Scientist: The target is a polysaccharide deacetylase from Actinomycetes: MRQPQLLMTFDDCTVDHWFVHRGVFDDAAARVTFFVSHVDRLTDDETDKLRALQRDGHTIASHGLRHLDGPQYVAQHGLGAYLEHEIEPSIAALADRGLGHRDFAYPFGRHDRATDDVLTARFSWVRTTSARHLDGSATQVLVDLDAPTRVLPARGIDVGRSGVANPDDRGALLVVLDEAARTGAGVCLFAHDIAEWDHGLAQGRNFITPDRLRAVLTAAQERGLTAEGFGVLPD

The starting minibinder is: MSLFERFFEKYVDVDEVRRTFGNAPVRVNGDEVLFGSGMSPERQERIEALWAEVRARLEEAAREEGVDIDDVLEHANDLFELLR

Folding the sequences together gives this model.
């Protein structure tokens, strides 16, 4: 049976918070993926922090330049404008900074066939989200590591996302992890910021607490899942 | 813009939500609201009541448009970036 994997991912551009909490990954021997938006606005210091995370074995990848809803933008401005103004500049900005740009995650998890077609031609792996209600079925977000598709679903784990913030949601997440372990599948999770409870609530951004993140990584390890960045996926 | 944001802007009075939520450090989790430290029980009750009303409005709208309400609410916390 294939080694089950946790593909833990973080979206947006809260680089300082990702960096300051990187000990959580080190403690768990975990490697993760950062899908970065607004790369052209990063300070030199933030860019250096992303390079340090990359040197530590984490994967850096694209979350679009301006965090656009792809299908919505394409409907309004056309596919060519989407590629020219959102996608290619994101790739260029990452490349210019010595950062990975092999993979992509859709802002808002929004995608359609037209965007999938052009993005899977430019990126090796594309992550979306699961909009499905989980009621104890884990199969909807599992990745077949022997025959993965190029467009991967993912479950959100930010505070307050589909009950993530309380003990009941932890049970649902554990069902997903158990099924991945049982079948040798992968499971992709996404969060955004990493922040302590009161700080995260006050900032108003989507976030996971360091303690919750540590608990998720520990639960995965206890089930034999290896936490890896997207970089371990084949080209 | 998320599906939640599009539905919220179309079907919900944003001014009422802003007046009641203000800049309170809160997040939603299904039908529950998660509160930061130090918030009075009375304010918590008002926010919970408004969230229940907003959910009911969005549930009706989702039913009418043939959209799964869980898809609308998956990104409900994007609301709080809109209110800041």
């Amino acid at each position: 049976m294939r080694q089950p994997q946790l593909l833990m991912t973080f979206d947006d551009c809260t680089v300082d918070h990702w960096f300051v909490h990187r000990g959580v990954f080190d403690d768990a021997a975990a490697r993760v993926t950062f899908f970065v938006s607004h790369v052209d606005r990063l300070t030199d210091d933030e860019t250096d922090k992303l390079r340090a995370l990359q040197r530590d074995g984490h994967t850096i990848a694209s979350h679009g330049l301006r965090h656009l809803d792809g299908p919505q933008y394409v409907a309004q401005h056309g596919l060519g404008a989407y590629l020219e103004h959102e996608i290619e500049p994101s790739i260029a900005a990452l490349a210019d900074r010595g950062l990975g740009h092999r993979d992509f995650a859709y802002p808002f998890g929004r995608h359609d066939r037209a965007t999938d077609d052009v993005l899977t031609a430019r990126f090796s792996w594309v992550r979306t989200t699961s909009a499905r209600h989980l009621d104890g079925s884990a199969t909807q977000v599992l990745v077949d590591l022997d025959a993965p598709t190029r467009v991967l679903p993912a479950r959100g784990i930010d505070v307050g996302r589909s009950g993530v913030a309380n003990p009941d949601d932890r049970g649902a997440l554990l069902v997903v992890l158990d099924e991945a372990a049982r079948t040798g599948a992968g499971v992709c999770l996404f969060a955004h910021d990493i922040a302590e409870w009161d700080h995260g609530l006050a900032q108003g951004r989507n976030f996971i607490t360091p303690d919750r993140l540590r608990a998720v990584l520990t639960a995965a390890q206890e089930r034999g899942l290896t936490a890896e960045g997207f970089g371990v996926l084949p080209d | 813009m998320s599906l939640f944001e599009r539905f919220f802007e179309k079907y919900v009075d944003v001014d009422e939500v802003r007046r009641t939520f203000g800049n309170a450090p809160v997040r939603v989790n299904g039908d529950e609201v998660l509160f930061g430290s130090g918030m009075s029980p009375e304010r918590q009750e008002r926010i919970e009541a408004l969230w229940a009303e907003v959910r009911a409005r969005l549930e009706e709208a989702a039913r009418e448009e043939g959209v799964d309400i869980d898809d609308v609410l998956e990104h409900a916390n994007d609301l709080f970036e809109l209110l800041r």

Colleague: All structures and binding outcomes here are computed, and none has experimental support.

Scientist: On the binder's second strand, E32 grazes target N166 and L34 rests against target W197. Is predicted binding lost with E32->Q and L34->K?

Colleague: Yes, it declines, and the variant has no reliable pose. Lysine puts a charge where leucine offered a nonpolar surface to the tryptophan ring, which may hurt, though E32->Q could contribute. The starting sequence remains the working design.

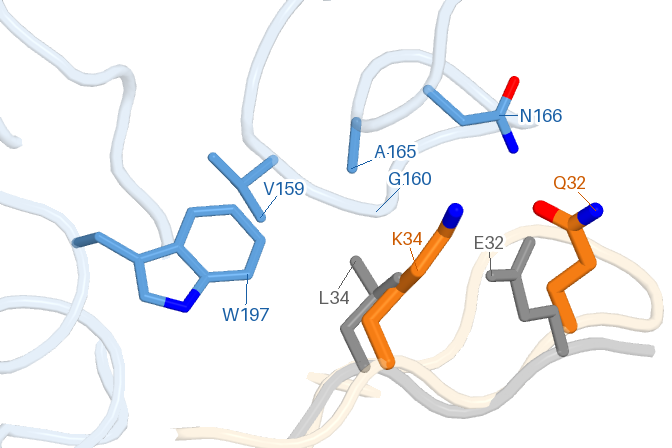
L34->K and E32->Q overlaid on the earlier pose near target W197 and N166, with old side chains gray, new ones orange and target residues blue. Each close-up shows one of several predicted models, with close polar atoms joined by dashes; the text goes by what most predictions agree on, which may be fewer bonds.

Scientist: Binder R6, in the first helix, forms a salt bridge with target D69, while loop residue S37 hydrogen-bonds to target D198 through backbone and side chain. Do R6->Y and S37->I sacrifice predicted binding strength?

Colleague: Yes, and no convincing complex emerges. Tyrosine cannot form a salt bridge, and isoleucine has no hydroxyl to offer an aspartate, so either loss could matter.

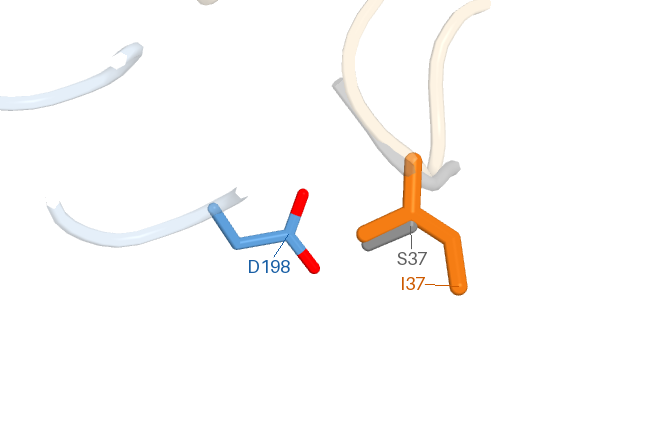
S37->I overlaid on the earlier pose beside target D198.

Scientist: Would E32->M with L34->M, at the binder positions facing target N166 and W197, be preferred over the working design?

Colleague: No, the working design is predicted to bind better, and the variant's placement is uncertain. Methionine is nonpolar, so added charge at binder position 34 cannot explain this pair. Leucine's branched shape may matter, or E32 may do more than its faint contact suggests.

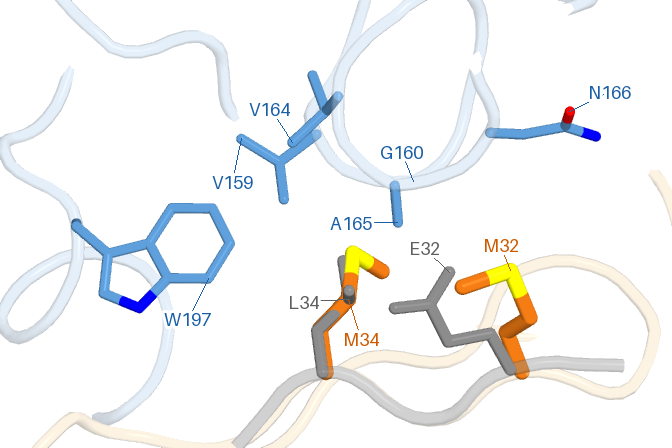
L34->M and E32->M near target W197 and N166.

Scientist: Binder R6 pairs with target D69, and D78, in the fourth helix, brushes target F108 and N206. True or false: R6->E with D78->L makes a weaker binder in the model.

Colleague: True, and it finds no dependable pose. Glutamate could turn the attraction to target D69 into repulsion, but its effect can't be separated from that of D78->L.

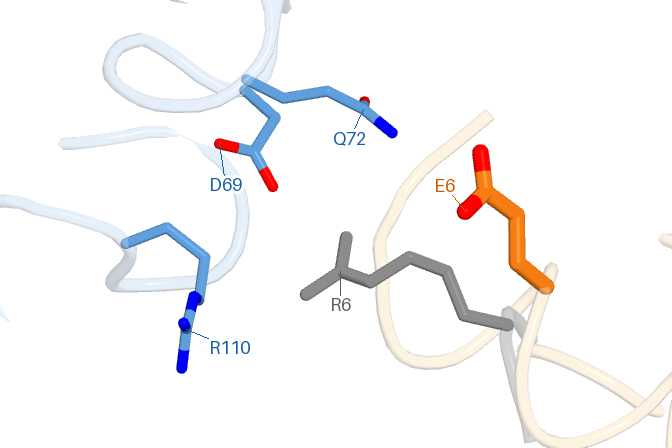
R6->E overlaid on the earlier pose near target D69, Q72 and R110.

Scientist: What would you expect from L34->R with E81->I? Binder L34 lies against target W197, and E81, in the fourth helix, skims target G204 and R205.

Colleague: Expect weaker binding, with no settled pose. All the replacements for L34 so far have fared poorly, which suggests leucine suits that tryptophan, though each came with another mutation.

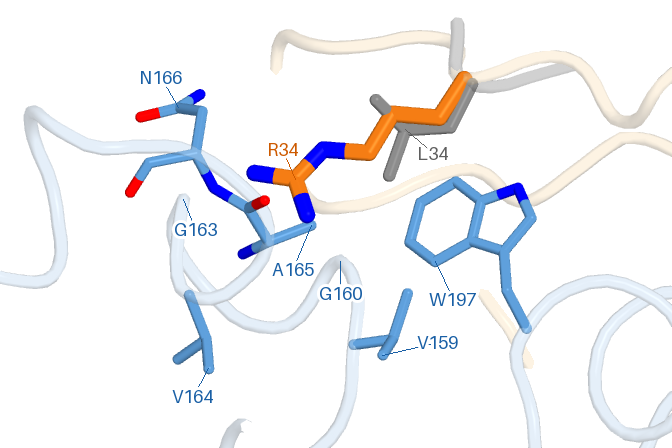
L34->R overlaid on the earlier pose near target W197, V159 and G160.

Scientist: Binder D70, in the fourth helix, has no lasting target contact, while the terminal R84 hydrogen-bonds to the backbone of target A202 and Q203. Is predicted binding lost with D70->E and R84->M?

Colleague: Yes, it drops, and the binder can't be placed reliably. Arginine can donate hydrogen bonds to carbonyls exposed at the end of a helix, and methionine's side chain cannot. That is a plausible cost, although D70->E may share responsibility.

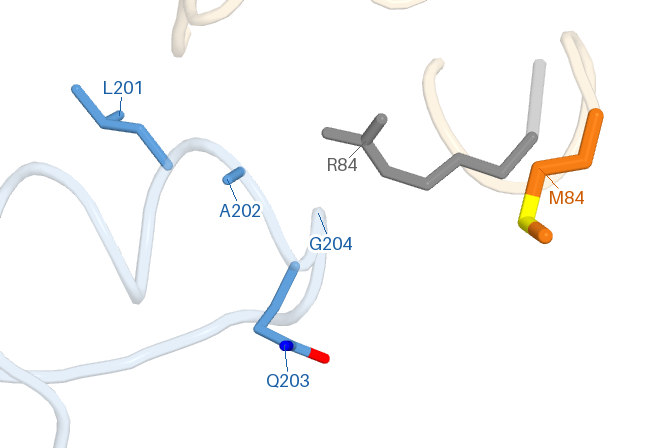
R84->M overlaid on the earlier pose near target A202 and Q203.

Scientist: Binder V28, on the first strand, grazes target G160, and loop residue G36 lightly meets target W197, D198 and L201. Do V28->H and G36->L sacrifice modelled strength?

Colleague: Yes, and the pose is unresolved. Leucine might crowd the target helix or restrict a loop that needs glycine's flexibility. Histidine's part is unclear.

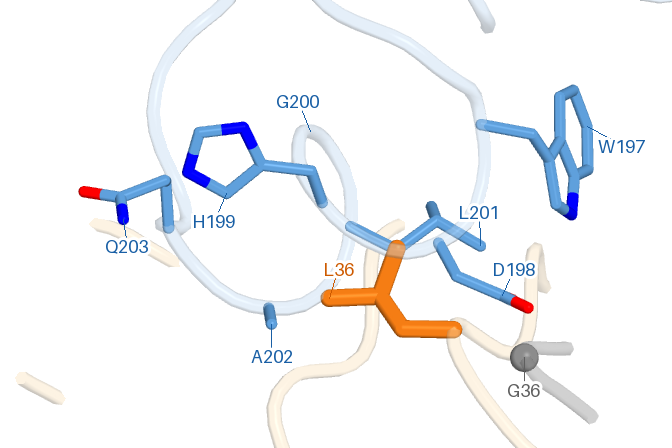
G36->L overlaid on the earlier pose near target W197, D198 and L201.

Scientist: In the binder's fourth helix, N77 hydrogen-bonds to the backbone of target G160, and D78 brushes target F108 and N206. Would N77->S with D78->N be preferred for engaging the target?

Colleague: No, predictions favor the working design, and this variant has no trustworthy pose. Serine may be too short to reach that backbone. With such modest changes also losing the pose, the starting interface may simply be marginal.

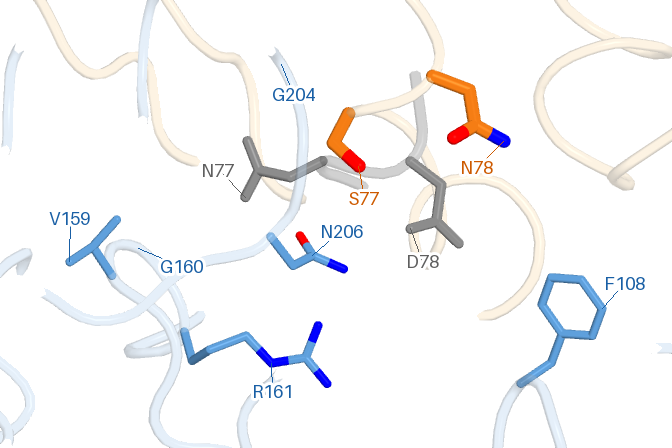
N77->S and D78->N near target G160, F108 and N206.

Scientist: On the binder's first strand, V26 has only a glancing contact with target L201, as does V28 with target G160. True or false: V26->M with V28->F weakens predicted binding.

Colleague: False, it becomes far stronger, and this is the new working design. M26 and F28 still only graze the same residues, so their contacts don't explain the gain. Larger nonpolar side chains might steady the strand against the target, but neither mutation can be credited alone.

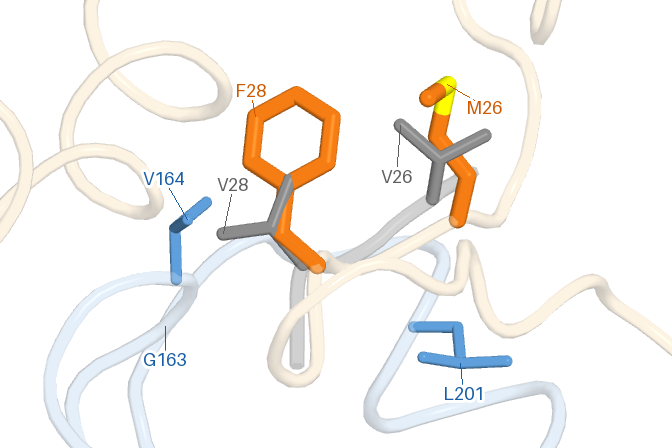
V28->F and V26->M near target G163, V164 and L201.

Scientist: In this working design, neither R6 in the first helix nor Q44 in the third keeps a target contact. What would you expect from R6->L with Q44->K?

Colleague: Expect stronger binding, and both mutations carry forward. Neither new residue holds a contact, so the benefit may be indirect. The original salt bridge to target D69 appears dispensable in this background.

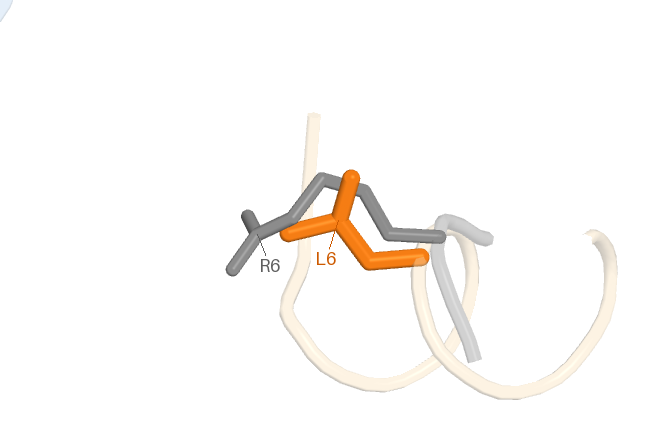
R6->L, with no target residue close enough to be drawn.

Scientist: Binder M1 skims target Q72, and the backbone of F35, on the second strand, hydrogen-bonds to target W197. Is predicted binding lost with M1->N and F35->W?

Colleague: Yes, it declines and the pose shifts. Binder W35 merely brushes target W197 and L201, without the hydrogen bond, and binder F80 leaves target G204. At the binder's N-terminus, N1 grazes target D69 and Q72, S2 and L3 engage D69, and L3 meets target R110. Those gains don't compensate, perhaps because the bulkier ring displaces the strand. The working design stands.

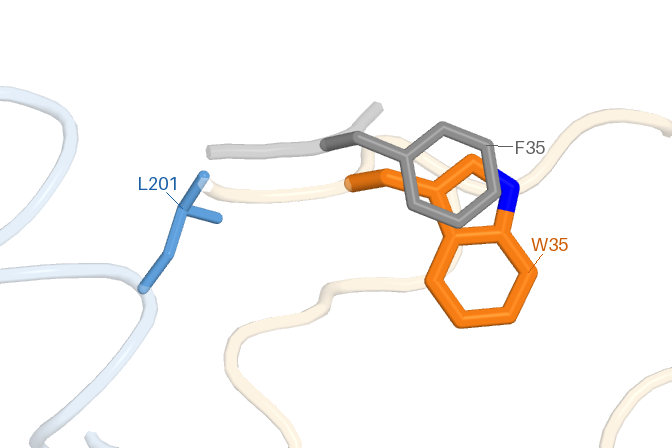
F35->W beside target L201.

Scientist: Binder V12, in a loop, and A56, in the third helix, have no persistent target contacts. Do V12->A and A56->E sacrifice modelled strength?

Colleague: No, it improves, and both join the working design. The new residues also stay off the target, but binder D70 now rests on target A165, and binder N77 on target S162. The mutations may subtly reposition the fourth helix.

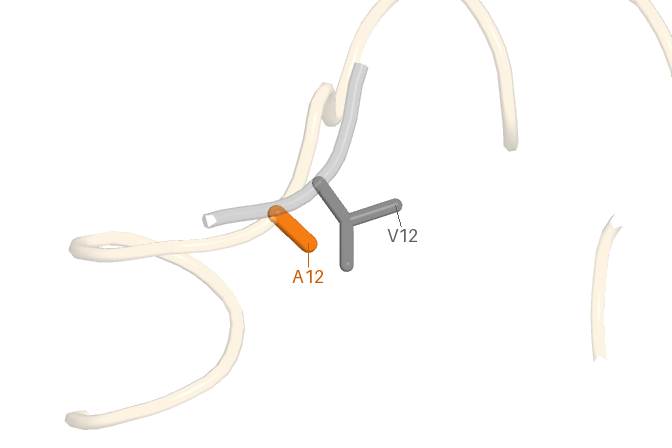
V12->A, with no target residue close enough to be drawn.

Scientist: Binder F28 now lies against target G163 and V164, and L73, in the fourth helix, also presses on V164. Would F28->I with L73->M be preferred over the working design?

Colleague: No, the working design is predicted to bind far better. Binder I28 only grazes target G160, and M73 has no stable contact. Binder R27 loses hydrogen bonds to the backbone of target V159 and R161 while gaining one to G204, and binder N29 loses its bond to target D168. Together, the ring and the leucine probably hold the target loop where those bonds can form.

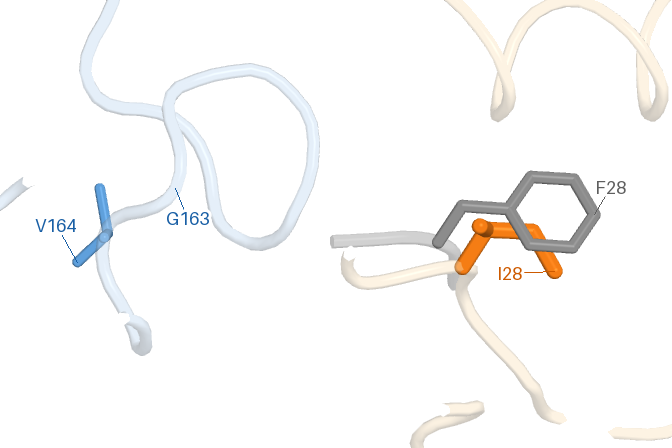
F28->I near target G163 and V164.

Scientist: Binder R27, on the first strand, hydrogen-bonds to target N206 and the backbone of V159, R161 and R205, while nestling against V159, L201, N206 and F207. Binder D70 contacts target A165 and R132, with a backbone hydrogen bond to the latter. True or false: R27->W with D70->Y weakens predicted binding.

Colleague: True, by a wide margin, leaving no credible pose. Tryptophan is unlikely to replace arginine's long reach and multiple donors, and tyrosine removes a negative charge beside target R132. Either could be costly.

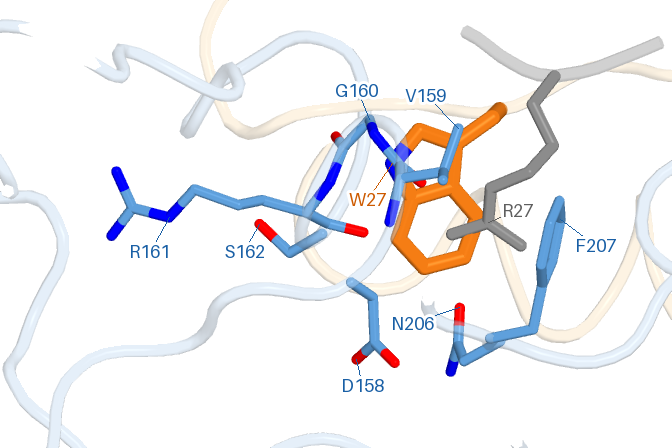
R27->W overlaid on the earlier pose near target V159, R161, N206 and F207.

Scientist: Binder N29, on the first strand, touches target G160 and D168 and hydrogen-bonds to the D168 backbone. Binder D70 sits against target R132 and A165. What would you expect from N29->D with D70->E?

Colleague: Expect much weaker binding, with no reliable placement. Aspartate lacks asparagine's donor group and could be repelled by target D168. However, D70->E has now appeared in two poorly faring pairs, so its extra length may matter too.

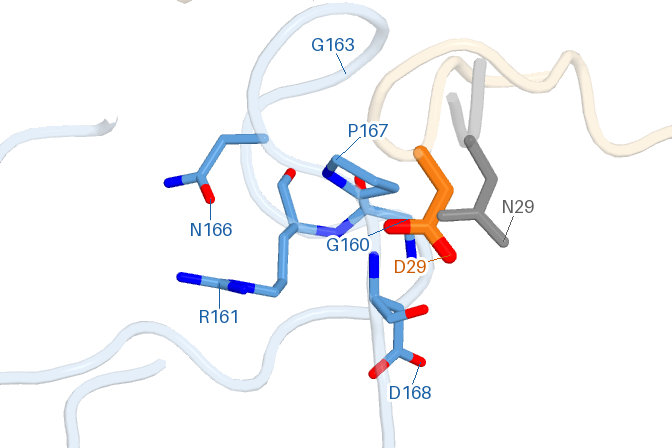
N29->D overlaid on the earlier pose near target G160 and D168.

Scientist: In the binder's fourth helix, F80 rests on target G204 and E81 on target R205. Is predicted binding lost with F80->K and E81->L?

Colleague: No, it's roughly preserved, and the working design stays. Binder K80 meets target A202 and G204, and L81 meets G204. Binder R27 trades its bond to the target R161 backbone for one to G160. Binder F28 and N29 gain hydrogen bonds to the R161 backbone, while F28 leaves target G163 and V164. These exchanges apparently balance.

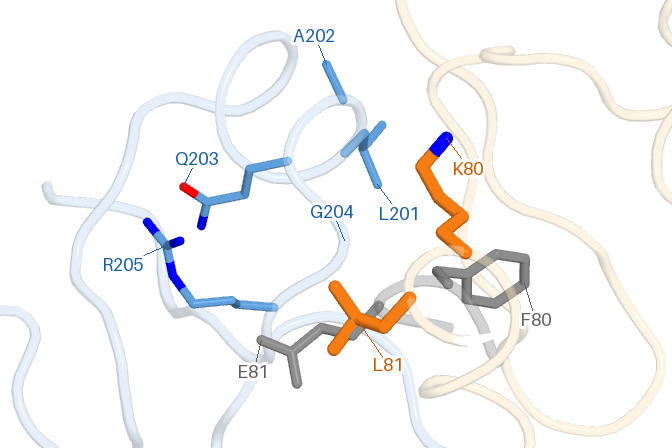
F80->K and E81->L near target A202, G204 and R205.

Scientist: In that same helix, the backbone of binder E74 hydrogen-bonds to target S162, and binder N77 leans on that serine. Do E74->D and N77->T sacrifice predicted strength?

Colleague: Yes, a great deal, and no clear pose remains. Aspartate is shorter and less suited to helices than glutamate, and threonine branches close to the backbone, so either might disturb the fit against target S162.

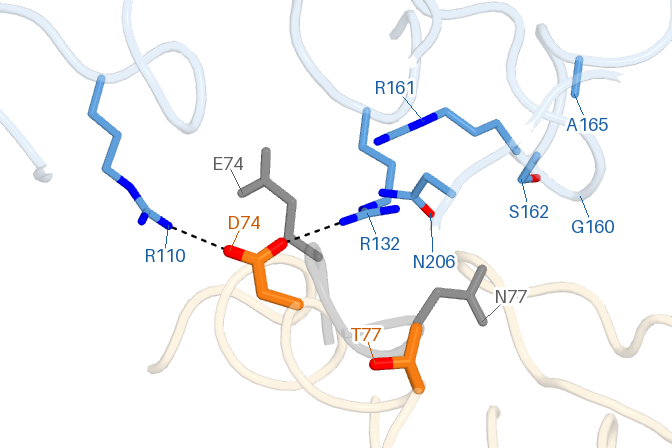
N77->T and E74->D near target S162 and R161.

Scientist: Which design is best overall?

Colleague: The one carrying R6->L, V12->A, V26->M, V28->F, Q44->K and A56->E, which has a confident modelled interface and is predicted to bind far better than the start: MSLFELFFEKYADVDEVRRTFGNAPMRFNGDEVLFGSGMSPERKERIEALWAEVRERLEEAAREEGVDIDDVLEHANDLFELLR

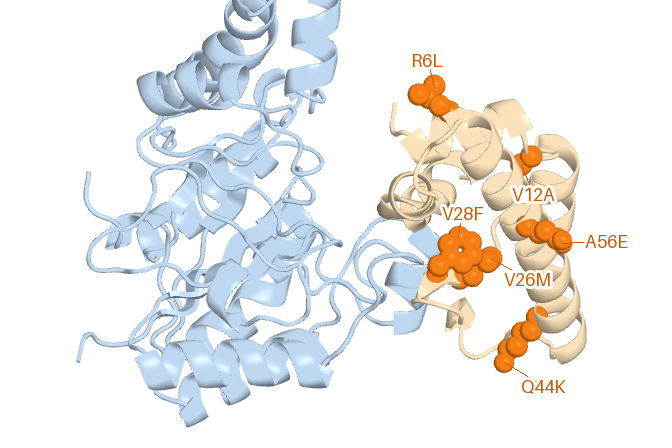
The final complex, with the target pale blue, the binder pale orange and side chains that differ from the start as orange spheres.

Scientist: What does this target want from a binder?

Colleague: The predictions favor gripping the target loop from V159 to D168 and the stretch from W197 to F207, though paired mutations leave individual roles inferred. Binder R27 bridges both with a long hydrogen-bond donor, and N29 adds a neutral amide while G30 bonds backbone to backbone with target G163. Nonpolar F28, W51 and L73 surround target V164, and M26 accompanies F28 in the largest gain.

Along the target helix, they favor binder P25 against L201 and A202, L34 and F35 at W197, a small hydroxyl from S37 for D198, and R84 for exposed backbone. The binder's acidic D68, D70 and D71 gather around target R132, while E74 and N77 fit against target S162.

Binder positions 80 and 81 tolerate change, and mutations away from the interface can help. The predictions argue against added bulk at binder positions 35 and 36, negative charge at 29, giving up F28 and L73 together, and replacing the polar side chains that reach the target's backbone.